# Designing an antibody Fv against a Clan AA aspartic protease

The target is a bacterial Clan AA aspartic protease.

Target sequence: MMEGVVNARLEPVITVSLLGSAGQTEEVDAVVDTGFNGFLTLPPMLVADLGLPVVGDGKAVLADGSEAVFDLYSVTVLWDGQPRAVETGAVGGDPLVGMALMEGHDLSIQVRDGGRVLIQAGE

Starting Fv, numbered sequentially along each chain: VH: QVQLVQSGAEVKKPGASVKVSCKASGYTITEHIFHWVRQAPGQGLEWMGRILALLGITKYAPRLQDRVTMTRDTSTSTVYMELSSLRSEDTAVYYCARLSLWSLFGGDVWGQGTTVTVSS VL: DVVMTQSPLSLPVTLGQPASISCKSSQSLLDSEGYSFLNWFQQRPGQSPRRLIYKASERASGVPDRFSGSGSGTDFTLKISRVEAEDVGVYYCMQNFHNPITFGQGTRLEIK

This is the structural model for those sequences.
Amino acid sequence: MMEGVVNARLEPVITVSLLGSAGQTEEVDAVVDTGFNGFLTLPPMLVADLGLPVVGDGKAVLADGSEAVFDLYSVTVLWDGQPRAVETGAVGGDPLVGMALMEGHDLSIQVRDGGRVLIQAGE
Amino acid sequence: QVQLVQSGAEVKKPGASVKVSCKASGYTITEHIFHWVRQAPGQGLEWMGRILALLGITKYAPRLQDRVTMTRDTSTSTVYMELSSLRSEDTAVYYCARLSLWSLFGGDVWGQGTTVTVSS
Amino acid sequence: DVVMTQSPLSLPVTLGQPASISCKSSQSLLDSEGYSFLNWFQQRPGQSPRRLIYKASERASGVPDRFSGSGSGTDFTLKISRVEAEDVGVYYCMQNFHNPITFGQGTRLEIK
Repeated sequence: MMEGVVNARLEPVITVSLLGSAGQTEEVDAVVDTGFNGFLTLPPMLVADLGLPVVGDGKAVLADGSEAVFDLYSVTVLWDGQPRAVETGAVGGDPLVGMALMEGHDLSIQVRDGGRVLIQAGE
Repeated sequence: QVQLVQSGAEVKKPGASVKVSCKASGYTITEHIFHWVRQAPGQGLEWMGRILALLGITKYAPRLQDRVTMTRDTSTSTVYMELSSLRSEDTAVYYCARLSLWSLFGGDVWGQGTTVTVSS
Repeated sequence: DVVMTQSPLSLPVTLGQPASISCKSSQSLLDSEGYSFLNWFQQRPGQSPRRLIYKASERASGVPDRFSGSGSGTDFTLKISRVEAEDVGVYYCMQNFHNPITFGQGTRLEIK
């Protein structure tokens, strides 16, 4: 079971620890985003600081209809008490946790400033 | 609801070692990084290092790296800081803390502090 | 190590009046996305520190809105719009962009 908090901007936030390829460690806050179907996005500087290897690419259609290609990196997330290798994009802005990372879990959000975020393994 | 509870005050002689404990209540420590920060009497704060509890991965302040060791016991939700070859200038209050450095809400949790006195 | 320099080091203030504390970093704290990794902490007498501000200007959860932070890169300011009795204590800036993490010397806020 993982817990988080809704911040003053009404974003559901959880804290996750990350491992890089050479043992680098960082702890980051990420916004839980049910509209994002991938695993994780991280700021490009954090991807570089963790020394994350490129493992593929992805494509997205942007709001203006154009197509963008993004590198995908491998990162280890401490998820629900276990190390878990996942793919992450290097995208500016706040880190995001997506639906793919939460697969098999139930998400509960008390949508108010200081409200509880709860992620529990489902049955 | 989450608390960090530290071990009690210590009095040590120069050349000895001290090991301070920090127990998390209401939390498992496995997913988190814990920081140690000290404060000499009448002085400011000094970051000593941090530990990722699940894997015991540490990063130490360069000035202290030869004398400081941080460890954990995940079964008791406890992290430890040990400082060896103590000197009088190591007299300080030692804090453990949860500090999210890549933060989106800015919360932190601090232990109550442990006074370590080094005197001959 | 990045040196964090605070001024003033001692700040007597009348209750209800504003207070302002400066912090200067010997190196830029600005990342490639425009965030400055500068934090402000408050330590009340006999208590552990508590974070007030992160990312130079973002108020931590539960911190009163009379506290505000500003600045970017190397020059930062903490302001208290109206000082209350509970604001007595020492205020520290901290950078977490460069290794090792470093704090300013502290600014002691007192009520005159």

All structures and binding effects here are inferred by computation, not observed in experiments.

## CDR-H3 and CDR-L3

Q: Does VH W102R + VH L104I + VL F97M make the Fv bind better?

A: No, predicted binding is far worse, so the starting design remains the reference, the best design so far. VH R102 gains a salt bridge to target D49 but loses tryptophan's packing against target V28, P43 and L46 and its hydrogen bonds to E26 and the D29 backbone. VH I104 loses backbone hydrogen bonds to target N7 and D29, while VL M97 still meets target M45. CDR-H3 seems to have come loose, though this step cannot single out a cause.

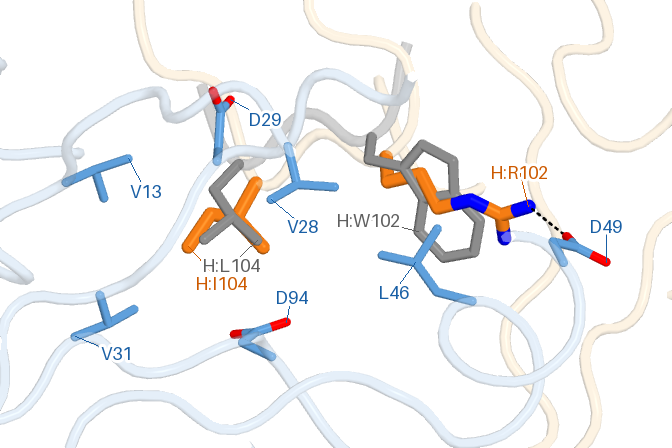
VH W102R + VH L104I, with old side chains gray, new ones orange and target residues, including V28, D29 and D49, blue. Here and below, any dashes link polar atoms that lie close in one sampled model; the discussion ignores those that don't recur across predictions.

## CDR-H1 and CDR-H2 around target T25

Q: Would VH I33F count as an affinity-maturing change?

A: No, predicted affinity stays flat, and the reference stands. Like isoleucine, phenylalanine lies along target T25, E26 and E27, with its backbone hydrogen-bonded to E27. The ring appears to fit, although the salt bridge from VH R50 to target E26 is lost.

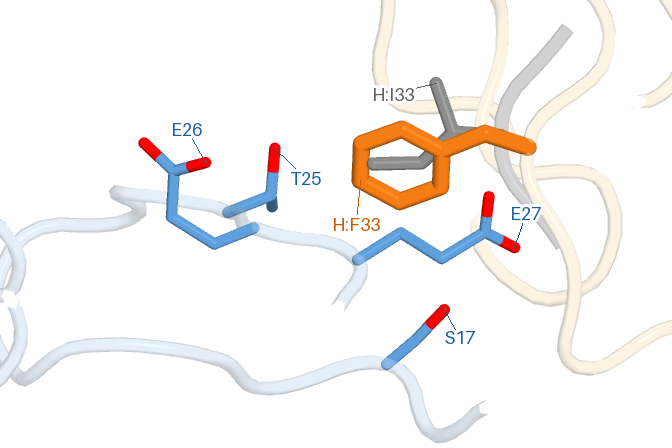
VH I33F beside target T25, E26 and E27.

Q: How does predicted affinity respond to VH I33T?

A: It falls sharply, and the change is dropped. The Fv can no longer be placed reliably, so its new contacts are unknown. A small polar side chain may be unable to replace isoleucine's packing along target T25 to E27.

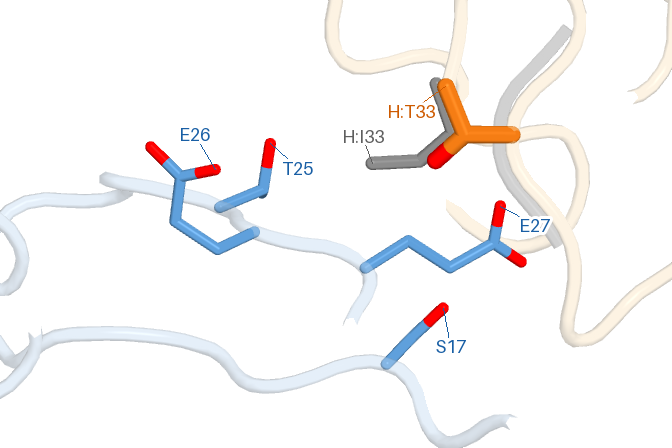
VH I33T with target S17, T25, E26 and E27.

Q: Is VH I57T a good or a bad idea for binding?

A: A bad one: predicted binding drops steeply, and VH I57 stays. Isoleucine rests against target T25, whereas threonine yields no trustworthy model of the complex. Lost nonpolar contact is a plausible but unconfirmed cause.

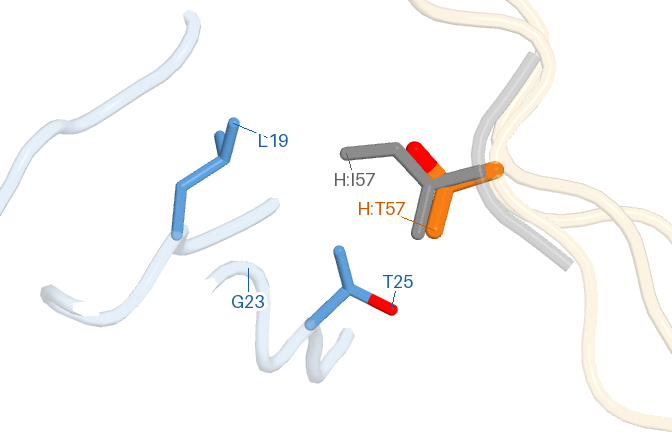
VH I57T near target L19, G23 and T25.

## CDR-H3 and CDR-H2 across the target's strands

Q: What does VH S100V do to binding?

A: It enhances predicted binding and enters the reference. Serine's hydrogen bond to target D29 gives way to valine's packing against target T15, E27 and V28. Even polar residues offer carbon surfaces, and covering these probably repays the loss of a bond that water can also supply.

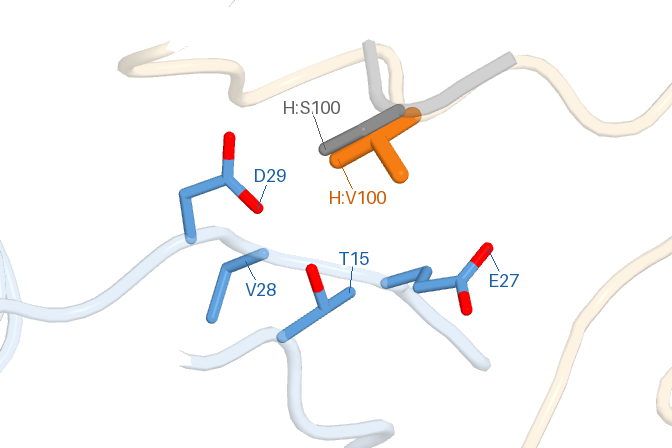
VH S100V among target T15, E27, V28 and D29.

Q: Does VH L54T improve binding?

A: No, modelled binding weakens, so leucine is kept. It spans target L78 and P83, while threonine reaches only L78. This nonpolar patch seems to prefer a fully hydrophobic partner.

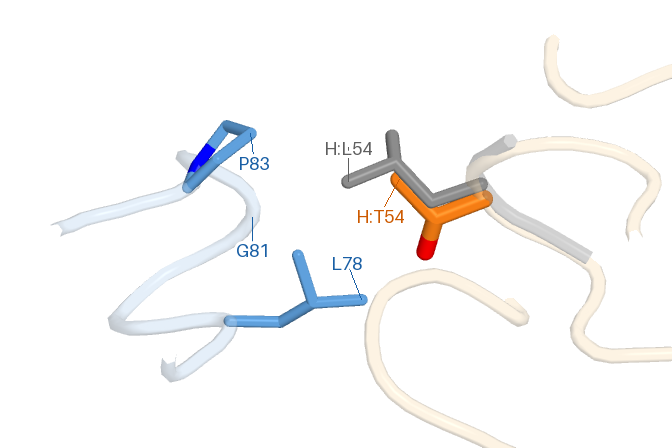
VH L54T facing target L78, G81 and P83.

Q: Would VH R98Y mature affinity?

A: No, computed affinity is about level, and the reference is unchanged. Arginine's salt bridge to target E27 disappears, and tyrosine only grazes target T15 and E27. That bridge apparently adds little, perhaps because pairing charges means stripping water from them.

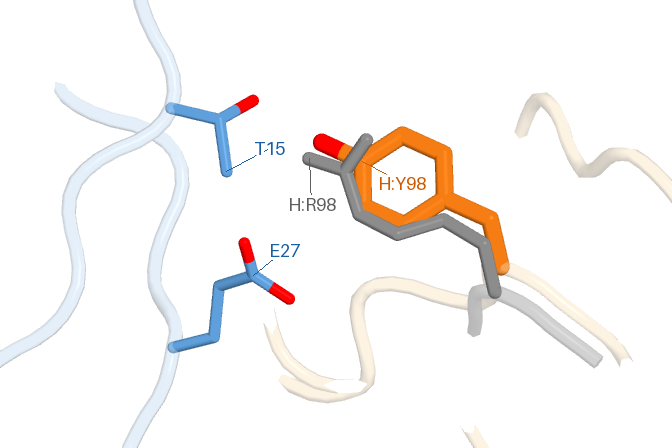
VH R98Y near target T15 and E27.

Q: What happens to predicted affinity with VH F105T?

A: It rises, and the change joins VH S100V in the reference. Phenylalanine lies against target V5 and N7, with a backbone hydrogen bond to D29, while threonine simply touches target V13. These contacts do not explain the gain, though a smaller residue might let the loop settle more easily.

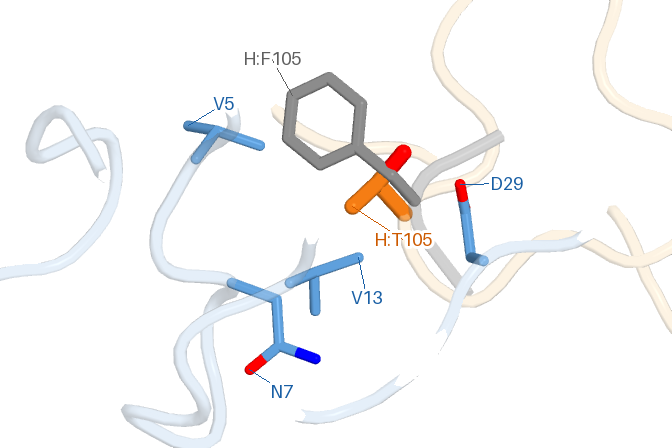
VH F105T with target V5, N7, V13 and D29.

Q: VH V100S + VH L104I + VH T105N: good idea or bad for binding?

A: Bad, as predicted binding drops, and none is adopted. VH S100 regains its hydrogen bond to target D29 but gives up valine's packing. VH I104 loses the backbone bond to target N7, while VH N105 bonds to N7 and still touches target V13. Undoing the helpful valine probably contributes, but the effects are not separated here.

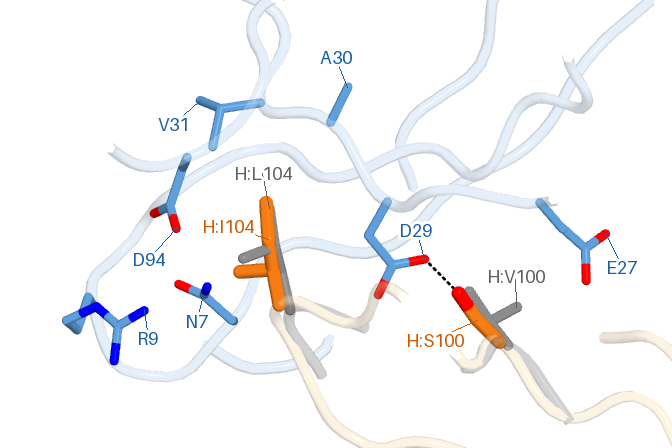
VH V100S + VH L104I near target N7, E27, D29 and D94.

Q: What effect does VH W102Y have on binding?

A: It leaves predicted binding about the same, and tryptophan stays. Tyrosine keeps the contact with target V28 and the backbone pairing with D29, but loses target P43, M45, L46 and the hydrogen bond to E26. The retained contacts may be the ones that matter most.

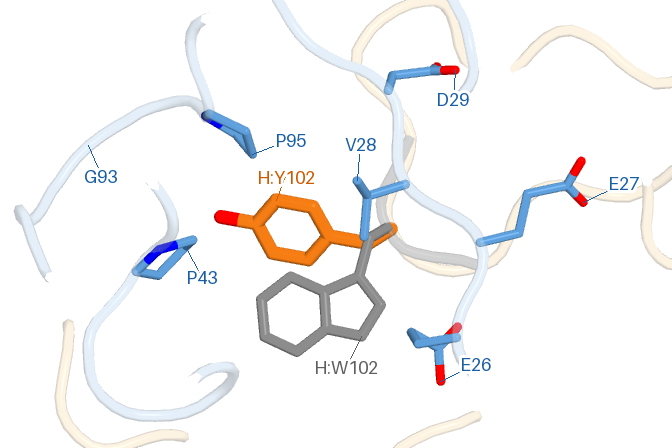
VH W102Y beside target E26, V28, D29 and P43.

## CDR-H2 and CDR-L3 at the nonpolar patches

Q: Does VH L54I + VH L55V + VL F97Y give better binding?

A: No, binding is expected to stay about the same, and the reference holds. VH I54 keeps target L78 but loses P83, VH V55 keeps target L19, and VL Y97 keeps target M45. Since VH L54T also loses P83, its penalty may owe more to threonine's polarity or size than to that contact.

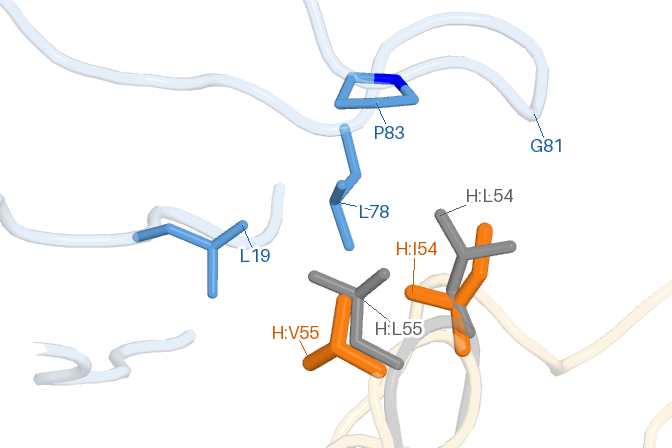
VH L54I + VH L55V facing target L19, L78 and P83.

Q: Is VH R50Y + VH L55W + VH I57T an affinity-maturing combination?

A: No, it erodes predicted affinity and is set aside. VH Y50 loses arginine's hydrogen bond to the target T25 backbone and its salt bridge to E26. VH T57 only brushes T25, while VH W55 extends from target L19 to L78 and P83. A weaker hold around T25 would fit the loss with VH I57T alone, although the other changes may contribute.

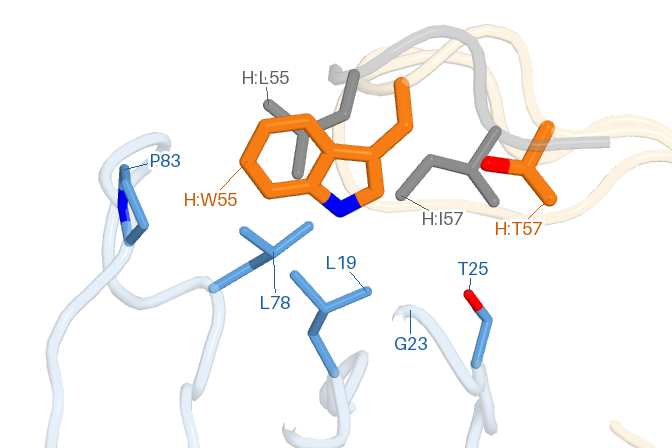
VH L55W + VH I57T with target L19, T25, L78 and P83.

## CDR-H1 beside target E27

Q: How does VH I33K shift predicted affinity?

A: It falls a long way, so the reference stands. Lysine keeps isoleucine's contacts with target E26 and E27 and adds hydrogen bonds to target T25. However, VH R50 and VH R98 lose their salt bridges to those glutamates. A partly buried charge near these arginines may be costly, even opposite an acidic surface.

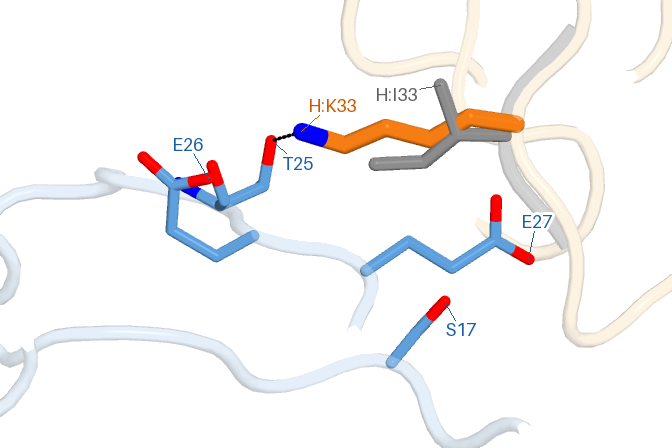
VH I33K alongside target T25, E26 and E27.

Q: Is VH H32R good or bad for binding?

A: Neither, really: modelled binding holds steady, and histidine remains. Arginine replaces a hydrogen bond to target E27 with a salt bridge and leans on target T15 and E27. VH R98 meanwhile loses its own bridge, so the glutamate seems merely to swap partners.

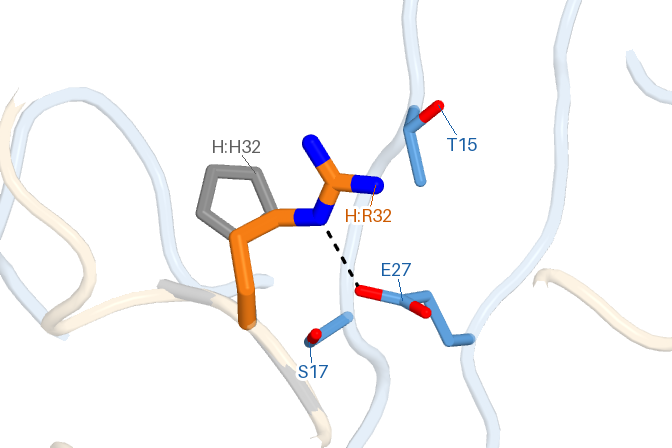
VH H32R near target T15, S17 and E27.

## CDR-H3 and the surrounding loops

Q: What does VH L55F + VH L104I + VL F97M do to binding?

A: Predicted binding is essentially unchanged, and none is carried forward. VH F55 adds target P83 to its contact with L19, and VL M97 stays on target M45. VH I104 loses target A30 and the bond to N7 but keeps its backbone bond to D29. VH L104I + VL F97M is therefore tolerable here, despite being part of the first step.

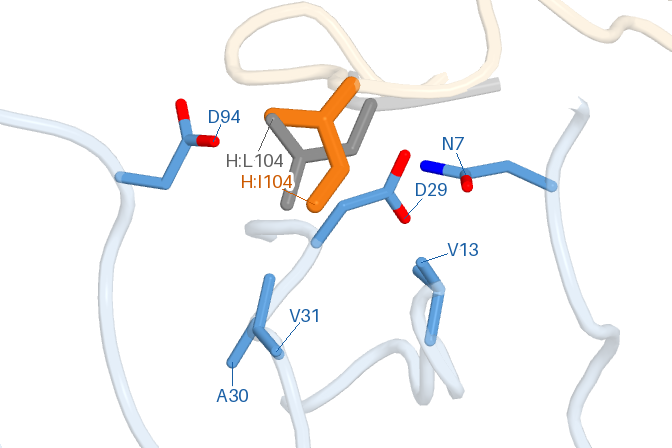
VH L104I among target N7, V13, D29 and D94.

Q: Does VH I33F + VH W102R + VH S103T make the Fv bind better?

A: Yes, predicted binding goes up, and this becomes the reference. VH R102 gives up target P43 and M45 but forms salt bridges to target E26 and D49. Unlike in the first step, it retains target V28, L46 and the backbone pairing with D29. VH F33 adds contact with target T25, and VH T103 preserves serine's hydrogen bond to D29, while VH R50 loses its bridge to E26. Arginine plausibly suits these acidic neighbours when the loop stays seated, but no change can take sole credit.

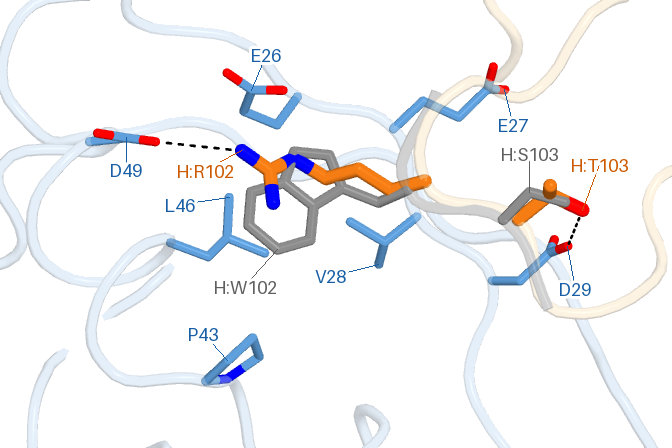
VH W102R + VH S103T with target E26, V28, D29, L46 and D49.

## The whole interface

The best design carries VH I33F + VH S100V + VH W102R + VH S103T + VH F105T and is predicted to bind far better than the start, with a confidently modelled interface.

Final sequence: VH: QVQLVQSGAEVKKPGASVKVSCKASGYTITEHFFHWVRQAPGQGLEWMGRILALLGITKYAPRLQDRVTMTRDTSTSTVYMELSSLRSEDTAVYYCARLVLRTLTGGDVWGQGTTVTVSS VL: DVVMTQSPLSLPVTLGQPASISCKSSQSLLDSEGYSFLNWFQQRPGQSPRRLIYKASERASGVPDRFSGSGSGTDFTLKISRVEAEDVGVYYCMQNFHNPITFGQGTRLEIK

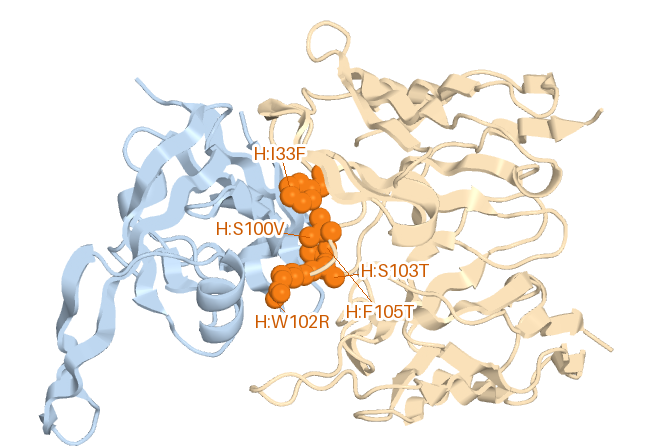
The final complex, with the target pale blue, the Fv pale orange and side chains that differ from the start as orange spheres.

The predictions favor an interface carried mainly by VH along target T25 to A30, with backbone hydrogen bonds from VH 33 to target E27 and from VH 102 and 104 to target D29. In CDR-H3, they favor valine at VH 100 and threonine over phenylalanine at VH 105. VH 102 accepts an aromatic residue or, in the final combination, an arginine reaching target E26 and D49. A hydroxyl at VH 103 maintains a further bond to D29.

Elsewhere, they favor isoleucine or phenylalanine at VH 33, isoleucine at VH 57, and hydrophobic residues at VH 54 and 55 facing target L78 and L19. VH 32, VH 98 and VL 97 appear more tolerant. They argue against threonine at VH 33, 54 or 57, lysine at VH 33, and combinations that pull the CDR-H3 backbone away from target D29.